The target is the SH2 domain of the tyrosine-protein kinase STK from Hydra vulgaris. SH2 domains are best known for recognizing peptides that carry phosphotyrosine. The site here runs across several β-strands and their neighboring loops, and mixes basic, aromatic and aliphatic side chains with exposed threonines.

Target sequence: WYFGDVKRAEAEKRLMVRGLPSGTFLIRKAETAVGNFSLSVRDGDSVKHYRVRKLDTGGYFITTRAPFNSLYELVQHYTKDADGLVCALTLPC

The starting design is a 92-residue minibinder: SLRREALRMLREAVEEVVRRLQANPEAEPQVEIEFSRRLARYVMRRFKRRFPEEVRKYYLALVPQPVGRDVYDVYVLPERPDPDYEHIPYNQ

All structures here are computed, and every verdict on binding comes from a prediction about the interface, not from a measurement.

The starting binder meets the target in two regions. Its strand residues Val63, Tyr75 and Leu77 cover a target patch around Leu55, Thr57 and Phe61, with binder Gln30 alongside. Its C-terminal loop runs along target His49 to Arg51 and continues toward target Ile62 and Gly84. Each step below modifies the reference, meaning the best design so far, and is compared with it.

The first step, Y85R, is predicted to bind far worse. In the binder's C-terminal loop, Tyr85 lies against target His49, Tyr50 and Arg51 and hydrogen-bonds to target Ser38. The arginine variant cannot be placed reliably, so the reason is an inference: it gives up a flat ring and would bring positive charge close to target Arg51.

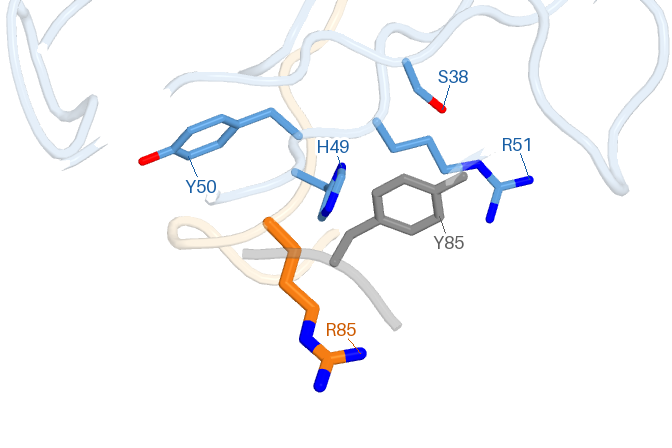
Y85R is laid onto the earlier pose, with the old side chain in gray, the new one in orange, and target Ser38, His49, Tyr50 and Arg51 in blue. Each close-up shows one of several predicted models, with close polar atoms joined by dashes; the description keeps to bonds found in a majority of the models.

With Q30R, predicted binding is sharply reduced. The binder's loop residue Gln30 hydrogen-bonds to the backbone of target Lys54 and Asp56 while resting on Leu55 and Asp56. No trustworthy pose emerges for arginine. Bonds to backbone need the right reach and angle, which the longer side chain probably cannot reproduce.

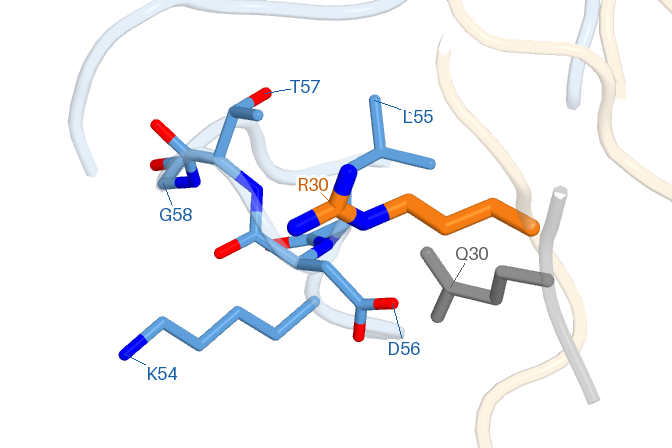
Q30R is overlaid on the earlier pose beside target Lys54 through Gly58.

Next, I88L underperforms in silico. Ile88, in the binder's terminal loop, fits against a largely nonpolar surface formed by target Tyr50, Ile62, Thr63, Gly84 and Leu85. Leucine is the same size but branches farther from the backbone, which suggests that shape matters here, although the variant's pose is too uncertain to show how.

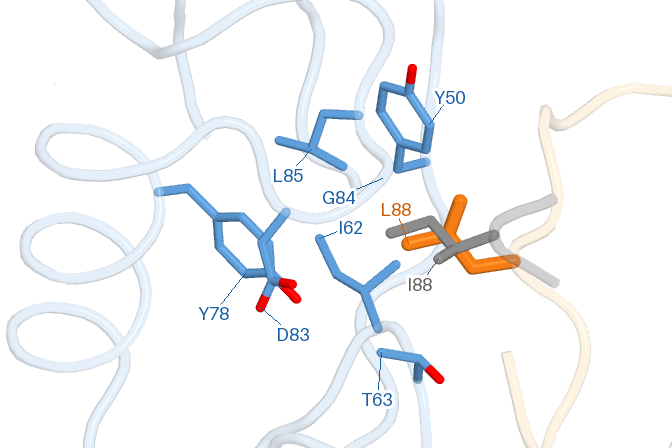
I88L is shown among target Tyr50, Ile62, Thr63, Gly84 and Leu85.

Y85D is predicted to impair binding severely. Aspartate might seem a natural partner for target Arg51, but it is too short to be likely to replace the ring's broad contact with target His49, Tyr50 and Arg51. This variant also lacks a dependable pose, so its own contacts are unknown.

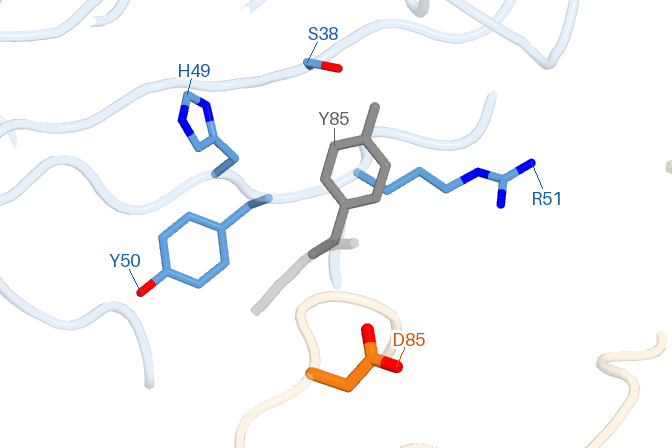
Y85D is superimposed on the earlier pose near target Ser38, His49, Tyr50 and Arg51.

At the binder's C-terminus, Q92D is predicted to bind worse. Gln92 only grazes target Arg65, and the aspartate variant has no well-defined placement. The contacts do not explain this loss.

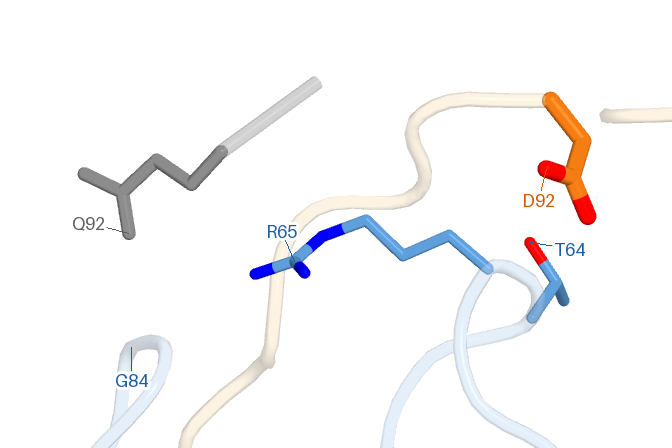
Q92D is laid onto the earlier pose with target Thr64, Arg65 and Gly84.

The next step combines S1Q, Q22E, Y85G and H87N, and predicted binding is essentially unchanged. Binder positions 1, at the N-terminus, and 22, in the first helix, make no lasting target contact before or after. Gly85 loses the tyrosine's interactions and merely brushes target Arg8. Meanwhile the pose shifts, and binder Asn87, unlike the histidine it replaces, settles against target Lys48, His49 and Tyr50 and hydrogen-bonds to the His49 backbone.

Elsewhere, binder Pro64 and Pro66 gain contact with target Pro67, while binder Glu28 loses its salt bridge to target Arg51. The new arrangement may compensate for the missing ring, but no single substitution can be credited. The starting design remains the reference.

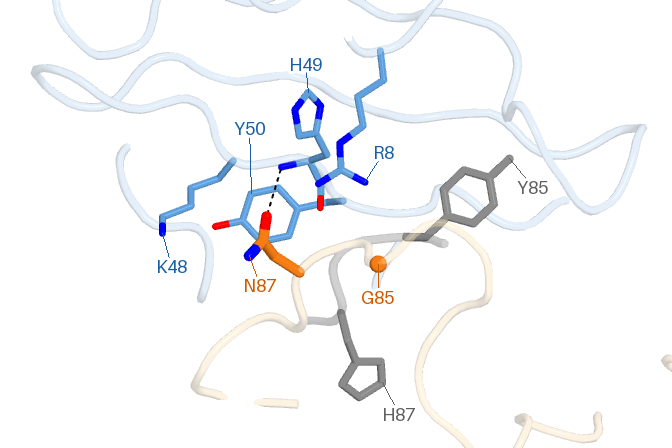
Y85G and H87N appear with target Arg8, Lys48, His49 and Tyr50, the old binder being laid onto the new pose.

Y75N, on the binder's third strand, outperforms the reference in silico by a wide margin. Tyr75 contacts target Leu55 and Thr57 and hydrogen-bonds to the latter, whereas asparagine keeps only the Leu55 contact. Target Thr57 finds other partners, however: binder Glu32 now rests on it, and binder Gln65 hydrogen-bonds to it in place of target Asn69. A plausible reading is that the bulky ring keeps its neighbors from seating well. Y75N is carried forward.

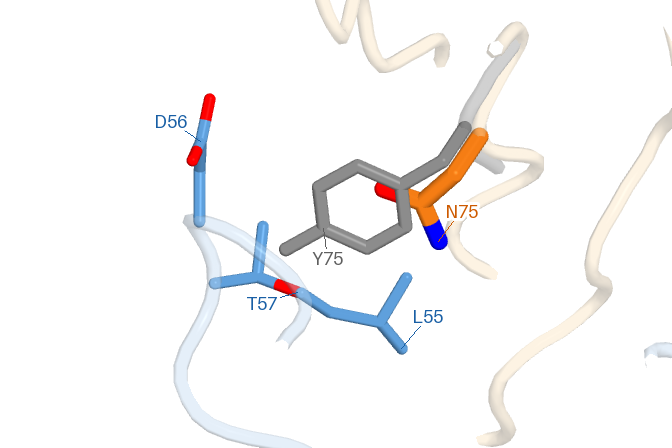
Y75N is shown next to target Leu55, Asp56 and Thr57.

V63L leaves predicted binding about where it is. From the binder's second strand, either side chain reaches target Leu55, Phe61, Thr64 and Pro67, though with leucine binder Asn75 loses touch with target Leu55. The patch seems to accept the extra carbon without rewarding it, and the reference keeps valine.

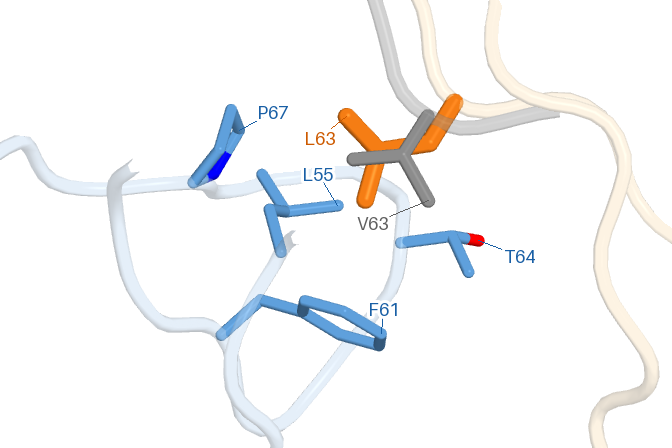
V63L faces target Leu55, Phe61, Thr64 and Pro67.

D73R is predicted to improve binding. Asp73, on the binder's third strand, scarcely reaches target Thr57, while arginine lies against it and forms a hydrogen bond. Binder Gln65 also gains contact with target Pro67. Since threonine is uncharged, the benefit may owe more to arginine's length and hydrogen-bond donors than to its charge. The reference now carries Y75N and D73R.

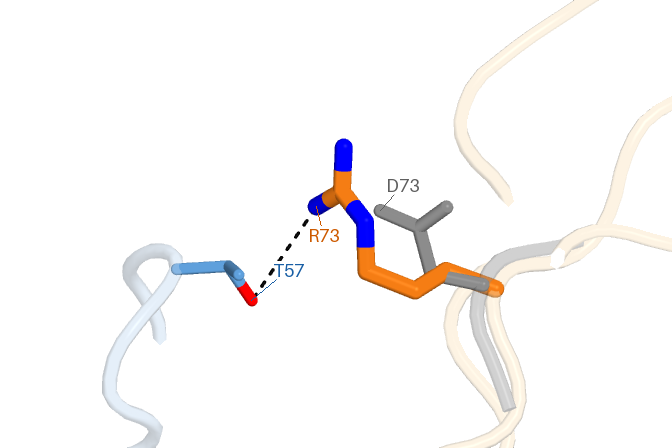
D73R is shown with target Thr57.

P64L makes no real difference to predicted binding. Pro64, in the binder's second strand, is at the fringe of target Thr64 and Pro67, and leucine only skims that proline. A salt bridge from binder Glu79 to target Arg53 disappears without evident cost. The position looks peripheral, and the substitution is not kept.

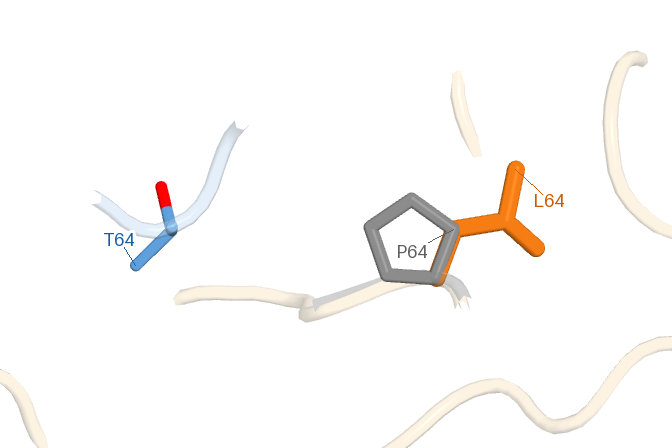
P64L is shown near target Thr64.

Together, E32K, Y85Q, I88M and Q92S underperform badly in silico. On the binder's first strand, Lys32 keeps the contact with target Thr57 and adds a salt bridge to target Asp56. Binder Gln85 stays against target His49, Tyr50 and Arg51, trading the Ser38 hydrogen bond for bonds to the target backbone. Binder Met88 extends to target Tyr50 and Tyr78, and binder position 92 remains marginal.

Apart from binder Gln65 leaving target Pro67, little here looks harmful, so the contacts neither explain the drop nor identify a culprit. More contacts need not mean a better predicted interface.

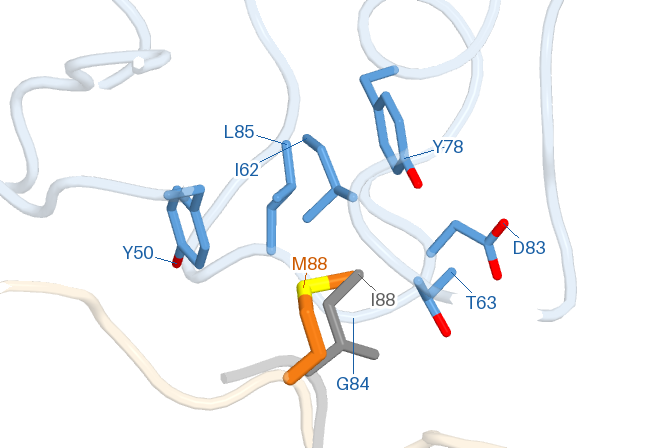
I88M is shown amid target Tyr50, Ile62, Thr63, Tyr78, Gly84 and Leu85.

Predicted binding is greatly reduced by P89T. In the binder's terminal loop, Pro89 sits on target Gly84, whereas threonine holds no stable contact. Binder Tyr90 picks up target Asp83, but binder Arg73 loses its hydrogen bond to target Thr57, and binder Glu79 loses its salt bridge to target Arg53 and its packing against Thr64. Proline restricts the backbone, so it may help hold this loop in a shape that suits the target.

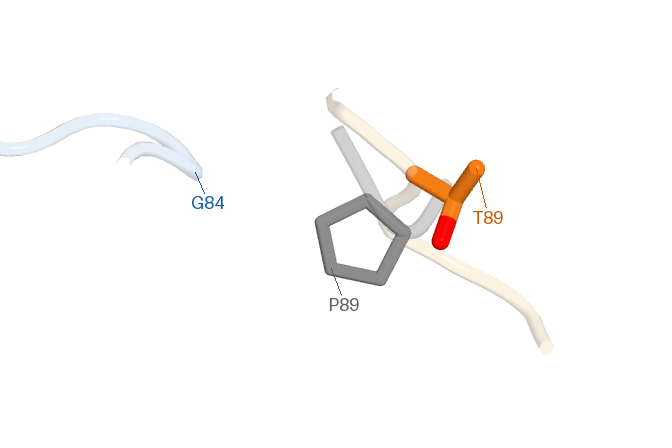
P89T is shown beside target Gly84.

Y85G, this time alone, is predicted to bind far worse. The contacts with target Ser38, His49, Tyr50 and Arg51 give way to a glancing approach to Arg8. Binder Asp84 makes new interactions with target Thr32 and Arg51, apparently too little to replace the ring. This suggests that the earlier tolerance of glycine depends on the accompanying substitutions and shifted pose, though the reference also differs.

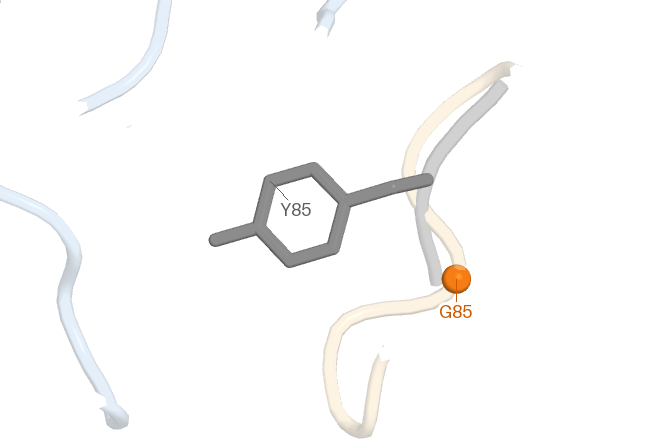
Y85G is shown with the old binder laid onto the new pose and no target residue near enough to draw.

V63I is predicted to impair binding. Isoleucine meets the same target residues as valine: Leu55, Phe61, Thr64 and Pro67. The losses lie elsewhere, as binder Gln65 leaves target Pro67, binder Arg73 loses its hydrogen bond and binder Glu79 its salt bridge. Because leucine is tolerated, size alone is an unlikely cause. Extra bulk on a less adaptable, β-branched side chain may nudge the sheet out of place.

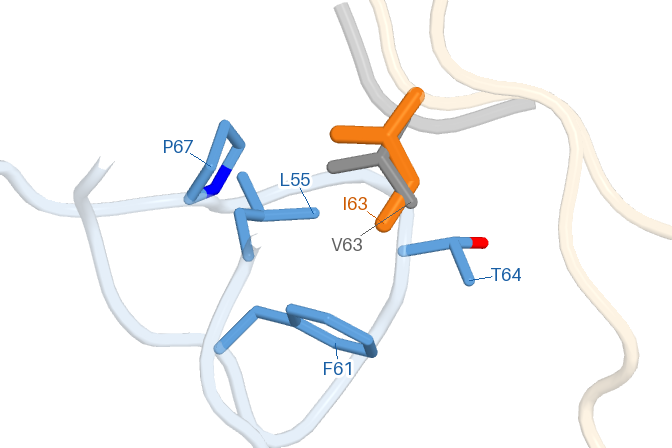
V63I is shown against target Leu55, Phe61, Thr64 and Pro67.

With D82E, the design underperforms heavily in silico. The binder's loop residue Asp82 has only a faint contact with target Arg51, while glutamate lies along it and forms a salt bridge. That would ordinarily look favorable, so the contacts leave this result unexplained.

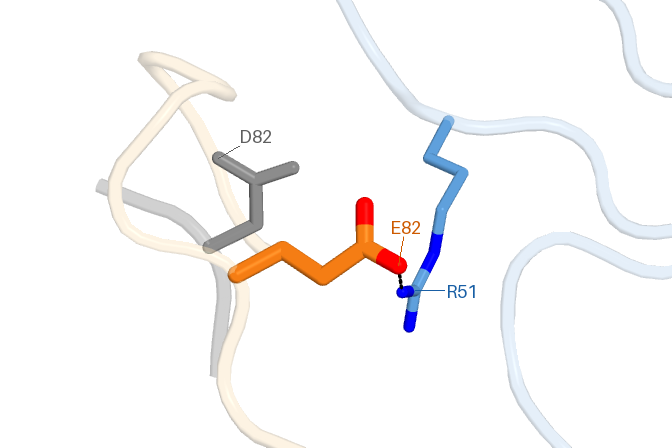
D82E is shown alongside target Arg51.

Combining E32Y, V63L, Y85F and I88P is predicted to improve binding. Binder Tyr32 rests on target Thr57 as glutamate does, and binder Leu63 covers the same patch as valine. Binder Phe85 keeps the ring against target His49, Tyr50 and Arg51 without the Ser38 hydrogen bond. Binder Pro88 retains target Ile62, Thr63 and Gly84 and exchanges Leu85 for Tyr50.

Target Thr64 also gains packing from binder Ala61 and hydrogen bonds from binder Glu79, which gives up its salt bridge to target Arg53. Adjacent prolines may stiffen the loop, and tyrosine offers target Thr57 a broader surface, but the gain belongs to the set. All four substitutions are carried forward.

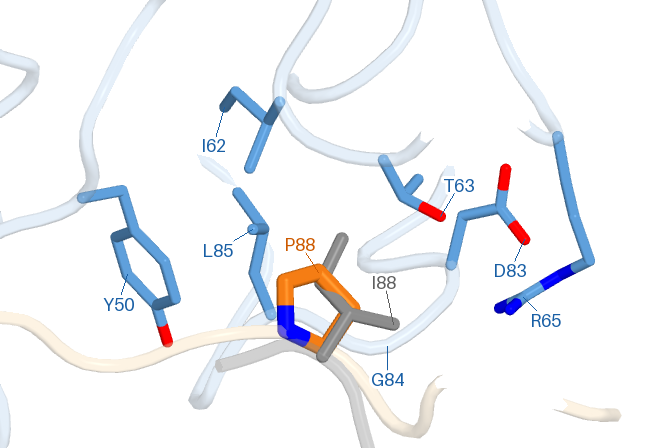
I88P is shown with target Tyr50, Ile62, Thr63, Gly84 and their neighbors.

That design is the best overall and is predicted to bind far better than the start. It carries E32Y, V63L, D73R, Y75N, Y85F and I88P, and its interface is modelled with confidence.

Final sequence: SLRREALRMLREAVEEVVRRLQANPEAEPQVYIEFSRRLARYVMRRFKRRFPEEVRKYYLALLPQPVGRDVYRVNVLPERPDPDFEHPPYNQ

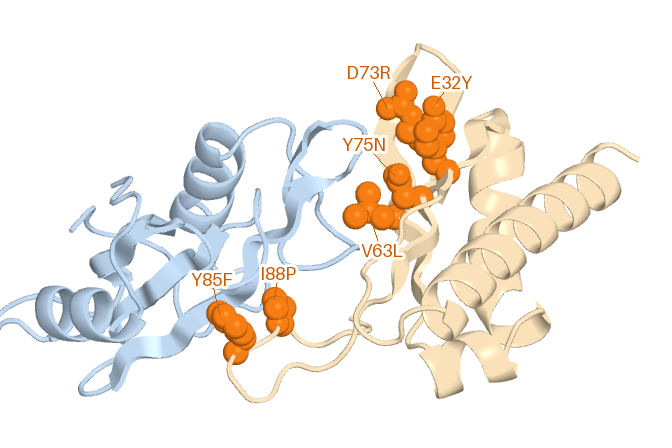
The whole final complex shows the target in pale blue and the binder in pale orange, with side chains that differ from the start as orange spheres.

In the binder's terminal loop, the predictions favor an aromatic ring at position 85 against target His49, Tyr50 and Arg51, and the hydroxyl appears dispensable. Next to it, binder Glu86 pairs backbone to backbone with target His49. Binder position 88 suits a compact nonpolar residue, isoleucine or, within the final combination, proline, followed by Pro89 over target Gly84.

Around the binder's sheet, they favor Gln30 for reaching the target backbone, and valine or leucine at 63 joining Leu77 on target Phe61. Near target Thr57, the preferred binder residues are a small polar asparagine at 75 and a long arginine at 73.

The predictions argue against tyrosine at binder position 75, arginine at 30, and removing either the ring at 85 or the proline at 89 without compensation. They also disfavor the seemingly mild V63I, I88L, D82E and Q92D, so neither chemical similarity nor an added salt bridge is a safe guide on this surface.